Researcher: The target is a bacterial nucleotidyltransferase domain-containing protein.

Target sequence: MPGIFFPSSSPRFADPGRTVAELKTLSSALGERNALIERICLFGSYAEGNACARSDADVLVVLSRDRRPVRERLEEFLLAFADAPVPVDVLVCTRSELDEARKEGNRFMNRAASGIDLYRRV

Starting nanobody, numbered sequentially along the chain: QVQLQESGGGLVQAGGSLRLSCAASERIDNFYTVGWFRQGPGKEREFAAAIGSAYDRTYYADSVKGRFTISRDNDKNTVYLQMNSLKPDDTAVYYCAASKFGTFFYYEGGESIDYWGQGTQVTVSS

Co-folded model of the target and the binder:
Amino acid sequence: MPGIFFPSSSPRFADPGRTVAELKTLSSALGERNALIERICLFGSYAEGNACARSDADVLVVLSRDRRPVRERLEEFLLAFADAPVPVDVLVCTRSELDEARKEGNRFMNRAASGIDLYRRV
Amino acid sequence: QVQLQESGGGLVQAGGSLRLSCAASERIDNFYTVGWFRQGPGKEREFAAAIGSAYDRTYYADSVKGRFTISRDNDKNTVYLQMNSLKPDDTAVYYCAASKFGTFFYYEGGESIDYWGQGTQVTVSS
Repeated sequence: MPGIFFPSSSPRFADPGRTVAELKTLSSALGERNALIERICLFGSYAEGNACARSDADVLVVLSRDRRPVRERLEEFLLAFADAPVPVDVLVCTRSELDEARKEGNRFMNRAASGIDLYRRV
Repeated sequence: QVQLQESGGGLVQAGGSLRLSCAASERIDNFYTVGWFRQGPGKEREFAAAIGSAYDRTYYADSVKGRFTISRDNDKNTVYLQMNSLKPDDTAVYYCAASKFGTFFYYEGGESIDYWGQGTQVTVSS
């Protein structure tokens, strides 16, 4: 299986809980600066407690709206997570795109959206 | 409905080269990932190469790394697979694949692939 591997800039000795806490801090700062962000969810190995030294963090960003093609959204949010303590795989969708995927039974999107909230707009 | 159309397959001698094309019926940069799988005689379908929409990030199976190059032309809505130094073991039907929401392999393998092409045959003779 091709695992998509993004090596960290330095070896990790820290526990995954510290990484999640740092991701929460970064995500909160992003949500404060960008009113279109409704949620940022952590999923995958870090959310499931299975992360190892080489694990990437998987993050879903849910926006209230965005008419740009996927590429443009991703380029923005990959840069936004560049300072994360581990490599971050970012997915970006709108609320309506998420709702449509869930209605169609998309198991991947359902699992991504059911992860740990790093940020949620009240 | 999104359609993916492969072309460029054929018969080539070992050591030769081929370039496959995958044309999409809509904007190619509206997919998270586009890439190629292949299925050789009597084998399971396996990942070969992928390109992400952001920053043209590329990914290769170990078996093709250094010999295959994936690229994208957003203006033509086309993804290319340049295959060099071909070996008989590269004989396969090559399928274009696209995922709208993520990479090809996250949970439970393969569930992020939303669209498949019909396949193009590549045959590498000894």

Modeller: Every structure and outcome here is a computed prediction, untested by experiment.

Researcher: Would Lys100→Val, in the binder's CDR3, be expected to help or hurt the interaction?

Modeller: Hurt, badly. Lys100 only grazes the target's Val70, yet with valine no reliable binding arrangement emerges. So faint a contact doesn't explain the drop, and the starting design stays.

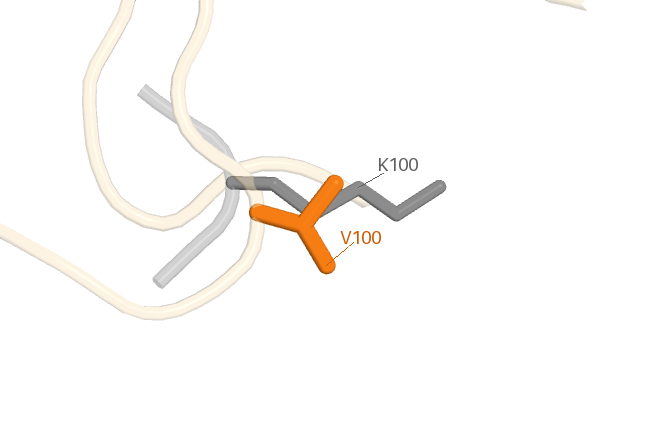
Lys100→Val, with no target residue near enough to draw; close-ups show old side chains in gray, new ones in orange and target residues in blue. Only one of the repeated predictions is pictured each time, with dashes for its possible hydrogen bonds; the text goes by what most predictions agree on, which may be fewer bonds.

Researcher: Does the CDR1 variant Tyr32→Ala hold on more tightly in the model?

Modeller: Seemingly yes, by a lot, and it becomes the running best. Tyr32 lies against the target's Leu74, Val90 and Leu91 and hydrogen-bonds to Val90's backbone; alanine just brushes Val70 and Leu74. However, the binder's Ala54 now reaches Glu75, and its Phe101 trades Phe108 for Cys93 and Glu97. Removing the bulky ring may let the loops settle better.

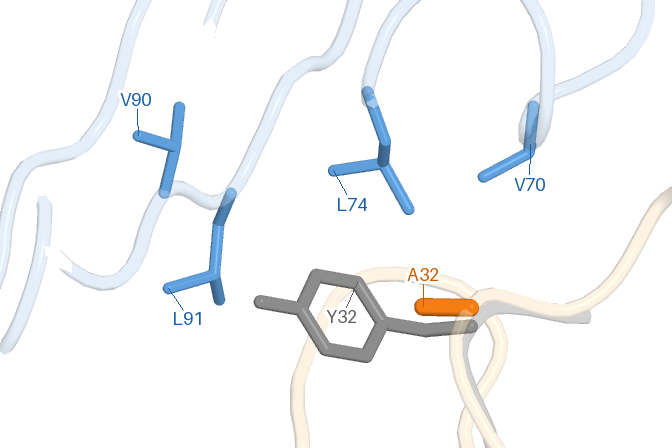
Tyr32→Ala with the target's Val70, Leu74, Val90 and Leu91.

Researcher: Which way does predicted affinity move with Phe101→Tyr in CDR3?

Modeller: Hardly anywhere, so Phe101 stays. Both rings rest against the target's Cys93, Glu97 and Met109. Backbone hydrogen bonds to Val92 and Val90 appear, from the binder's Tyr101 and Thr103 respectively, while its Tyr106 leaves Asp58. The extra hydroxyl seems merely tolerated.

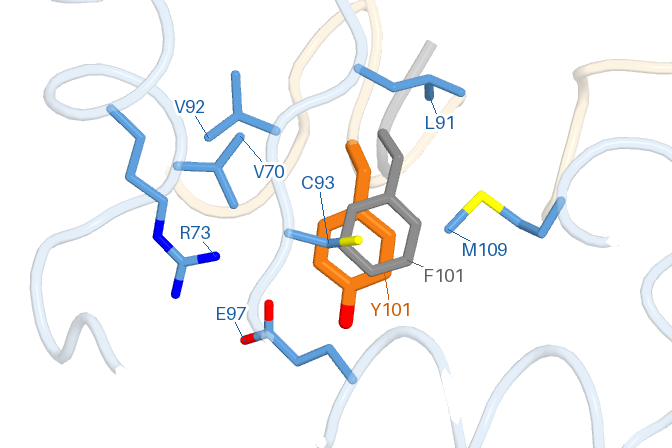
Phe101→Tyr with target residues including Val92, Cys93, Glu97 and Met109.

Researcher: How does Tyr106→Phe, also in CDR3, stack up against the running best on predicted binding?

Modeller: Roughly level, and it isn't kept. Tyr106 touches the target's Asp58 and hydrogen-bonds to Asp89; phenylalanine, lacking the hydroxyl, has no lasting contact. The binder's Phe104 moves against Phe43 and Asp58, which may compensate.

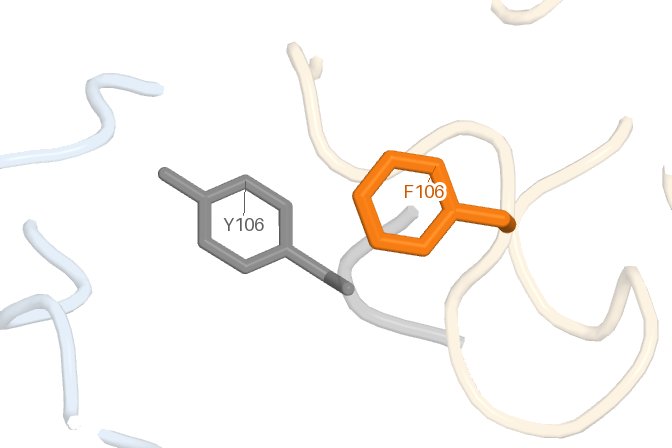
Tyr106→Phe, with the old binder overlaid on the new pose and no target residue close enough to draw.

Researcher: Should Tyr55→Gly in CDR2 help or hurt?

Modeller: The prediction is that it hurts greatly, so Tyr55 stays. Tyrosine covers Glu75 and Leu78 on a target helix and hydrogen-bonds with Glu75. Glycine keeps none of this, probably because it has no side chain to bury and makes the loop floppier.

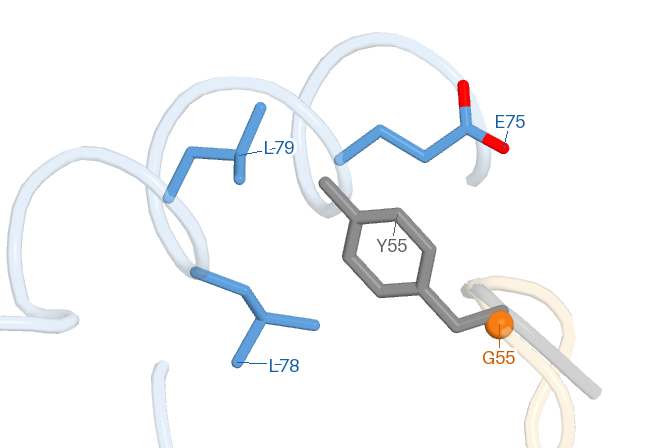
Tyr55→Gly with the target's Glu75, Leu78 and Leu79.

Researcher: Is the nearby Ser53→Leu variant predicted to grip more tightly?

Modeller: Seemingly not; its grip loosens, and serine stays. Either residue touches the target's Arg71, but with leucine the binder repositions. Its Tyr55 loses a hydrogen bond to Glu75, although CDR3 gains bonds to Val92 and Asp89. The larger side chain may be crowding the helix.

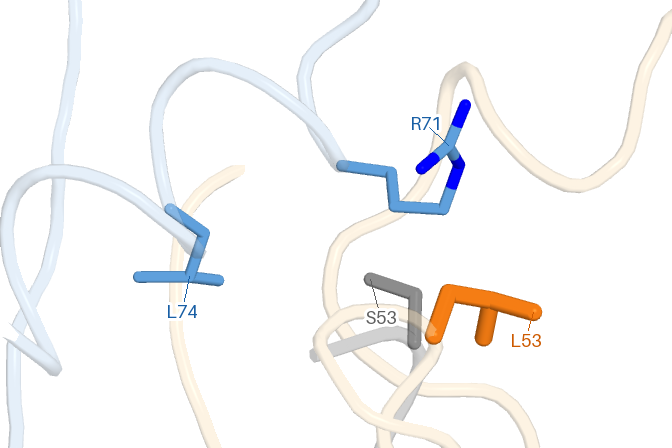
Ser53→Leu with the target's Arg71 and Leu74.

Researcher: Where does computed affinity go with Tyr107→Arg in CDR3?

Modeller: It stays put, as does the running best. Tyrosine leans on the target's Phe108 and Arg111, whereas arginine forms salt bridges with Asp56, Asp58 and Asp89. The binder also shifts, gaining backbone hydrogen bonds but losing contacts from its Phe101 to Met109 and its Tyr106 to Asp58. Gains and losses may cancel.

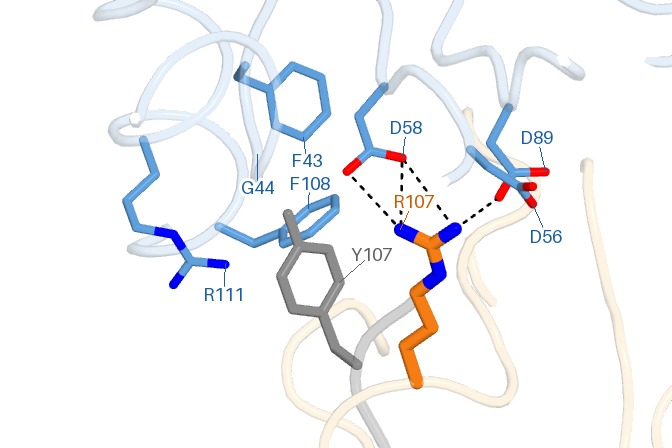
Tyr107→Arg with target residues including Asp56, Asp58, Asp89, Phe108 and Arg111.

Researcher: How does a design combining Arg57→Glu in CDR2 and Phe104→Arg in CDR3 compare with the running best?

Modeller: Ahead on predicted binding, so both substitutions carry forward. Arg57 forms a salt bridge with the target's Asp89, while Glu57 has no persistent partner. Position 104 goes from no regular contact to bridging Asp56, Asp58 and Asp89, and the binder's Tyr55 loses a hydrogen bond to Glu75. A positive charge plausibly suits that acidic cluster, but neither substitution can be credited alone.

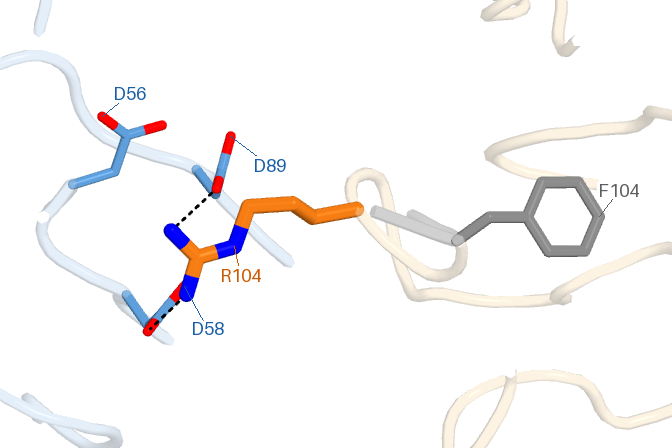
Phe104→Arg with the target's Asp56, Asp58 and Asp89.

Researcher: Would Asn30→Phe in CDR1, together with Tyr55→Ile, help or hurt in the model?

Modeller: Hurt, severely, and both are dropped. Asn30 skims the target's Pro69 and Val70, and phenylalanine skims only Val70. Isoleucine loses tyrosine's hold on Glu75 and Leu78. That echoes the glycine result and suggests hydrophobicity alone is insufficient at 55, though Phe30 may share the blame.

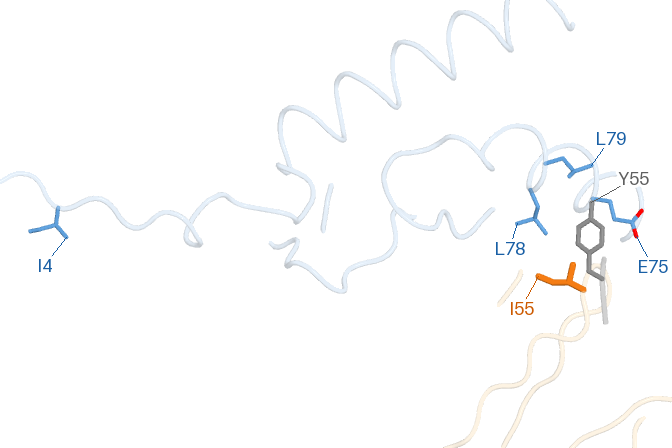
Tyr55→Ile with target residues including Glu75, Leu78 and Leu79.

Researcher: Does the CDR3 variant Ser112→Ala hold on more tightly?

Modeller: Seemingly not; its predicted grip weakens, so serine remains. Both residues touch the target's Phe108, and the binder's Phe101 even gains contacts with Val92. The contacts don't account for this loss.

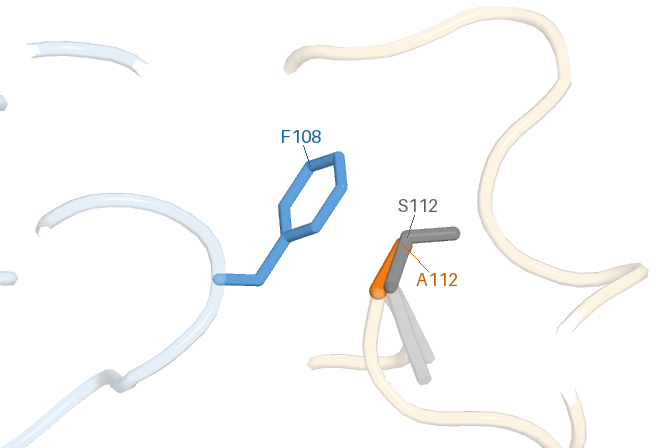
Ser112→Ala with the target's Phe108.

Researcher: In which direction does predicted affinity move with Ala32→Val plus Glu108→Asp in the binder's CDR3?

Modeller: Sharply downward, and neither is kept. Ala32 lightly touches the target's Val70 and Leu74, and Glu108 has no stable contact; after the substitutions, the binder cannot be placed with confidence. A need for a small residue at 32 would fit the tyrosine result too, but Asp108 could be responsible.

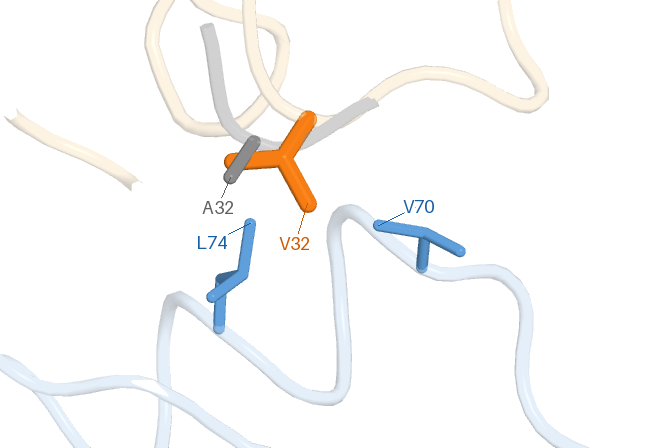
Ala32→Val with the target's Val70 and Leu74.

Researcher: How does Thr103→Lys in CDR3 measure up to the running best?

Modeller: Behind it on computed binding, so threonine stays. Thr103 sits against the target's Leu74, while lysine reaches Leu78 instead and forms no salt bridge. A long, charged side chain probably suits these leucines poorly.

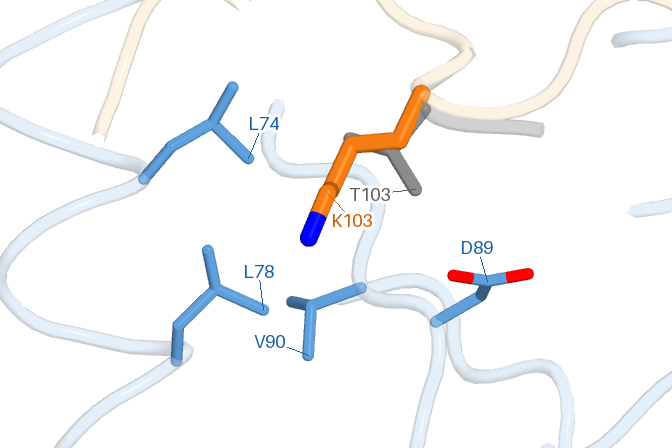
Thr103→Lys with the target's Leu74, Leu78, Asp89 and Val90.

Researcher: Is Phe101→Leu expected to help or hurt?

Modeller: Hurt, considerably, so it is set aside. Phenylalanine spans the target's Leu91, Cys93, Glu97 and Met109. Leucine keeps Leu91 and Met109 and adds Phe108, but gives up Cys93 and Glu97, and the binder's Asp114 loses its hydrogen bond to Asn106. Since tyrosine is tolerated, the site appears to need an aromatic ring's reach.

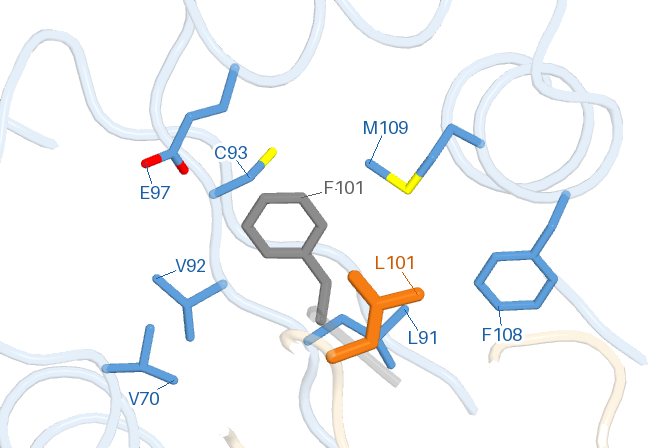
Phe101→Leu with target residues including Leu91, Cys93, Glu97, Phe108 and Met109.

Researcher: Does the model have the CDR3 variant Phe105→Arg holding on more tightly?

Modeller: Seemingly yes, and it becomes the running best. Phe105 has no consistent partner, whereas arginine forms salt bridges with the target's Asp56 and Asp58. The binder's Tyr55 also regains its hydrogen bond to Glu75. The likely benefit is complementary charge from a position with no contacts to sacrifice.

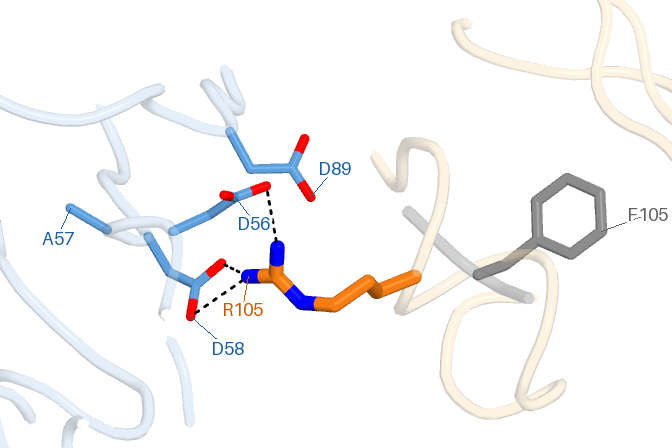
Phe105→Arg with the target's Asp56, Ala57, Asp58 and Asp89.

Researcher: On this new background, which way does predicted affinity move with Phe101→Tyr?

Modeller: Again it barely moves, and phenylalanine stays. Both rings contact the target's Cys93, Glu97 and Met109, suggesting that the ring matters and the hydroxyl adds little.

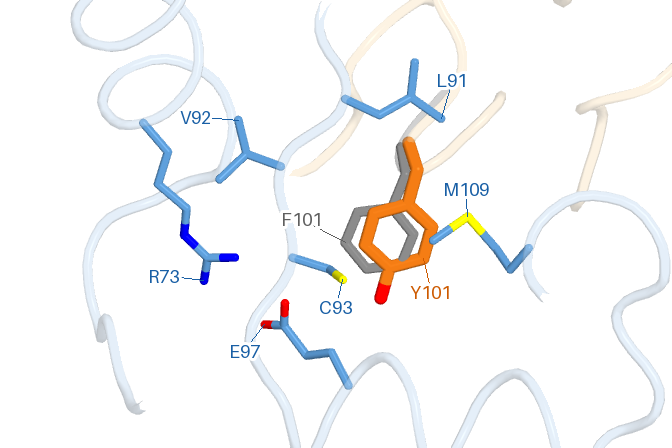
Phe101→Tyr with target residues including Cys93, Glu97 and Met109.

Researcher: How does Phe31→Leu in CDR1 stack up against the running best?

Modeller: Roughly level in predicted binding, and it isn't adopted. Either side chain only grazes the target's Val70, so there is probably little at stake.

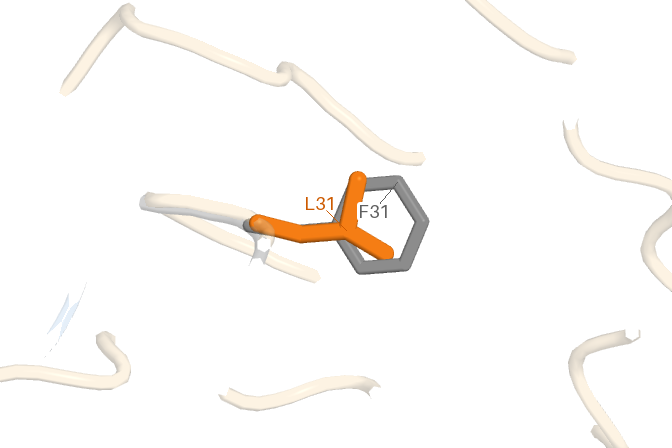
Phe31→Leu, with no target residue near enough to draw.

Researcher: Which design is best overall?

Modeller: The one carrying Tyr32→Ala, Arg57→Glu, Phe104→Arg and Phe105→Arg. Its interface is confidently modelled, and it is predicted to bind far better than the start.

Final sequence: QVQLQESGGGLVQAGGSLRLSCAASERIDNFATVGWFRQGPGKEREFAAAIGSAYDETYYADSVKGRFTISRDNDKNTVYLQMNSLKPDDTAVYYCAASKFGTRRYYEGGESIDYWGQGTQVTVSS

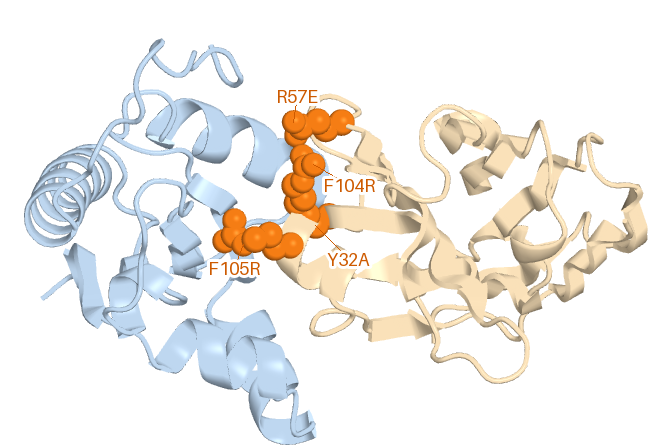
The final complex, with the target pale blue, the binder pale orange and side chains that differ from the start as orange spheres.

Researcher: What does this target want from a binder?

Modeller: The predictions favor engaging three areas. Along the target's Pro69 to Leu78 stretch, the binder's Asp29 pairs with Arg71, small Ser53 and Ala54 sit close, and Tyr55 covers Glu75 and Leu78. Alanine is preferred at binder position 32, even though tyrosine makes more contacts.

Against the target's Cys93, Glu97 and Met109, they favor an aromatic ring at binder position 101. Nearby, the binder's Ser112 meets Phe108 and its Asp114 hydrogen-bonds to Asn106.

At the target's acidic Asp56, Asp58 and Asp89, they favor arginine and hydrogen-bond donors, supplied by the binder's Arg105, Tyr106 and Thr103. Placement matters: arginine helps at 105 but brings no net gain at 107. Arg104 is supported only together with Glu57, and isn't among the final design's main contacts.

In the binder, they argue against bulk at 32 or 53, losing the ring at 55 or 101, and lysine at 103. They also favor keeping Lys100 and Ser112, whose value their contacts alone don't reveal.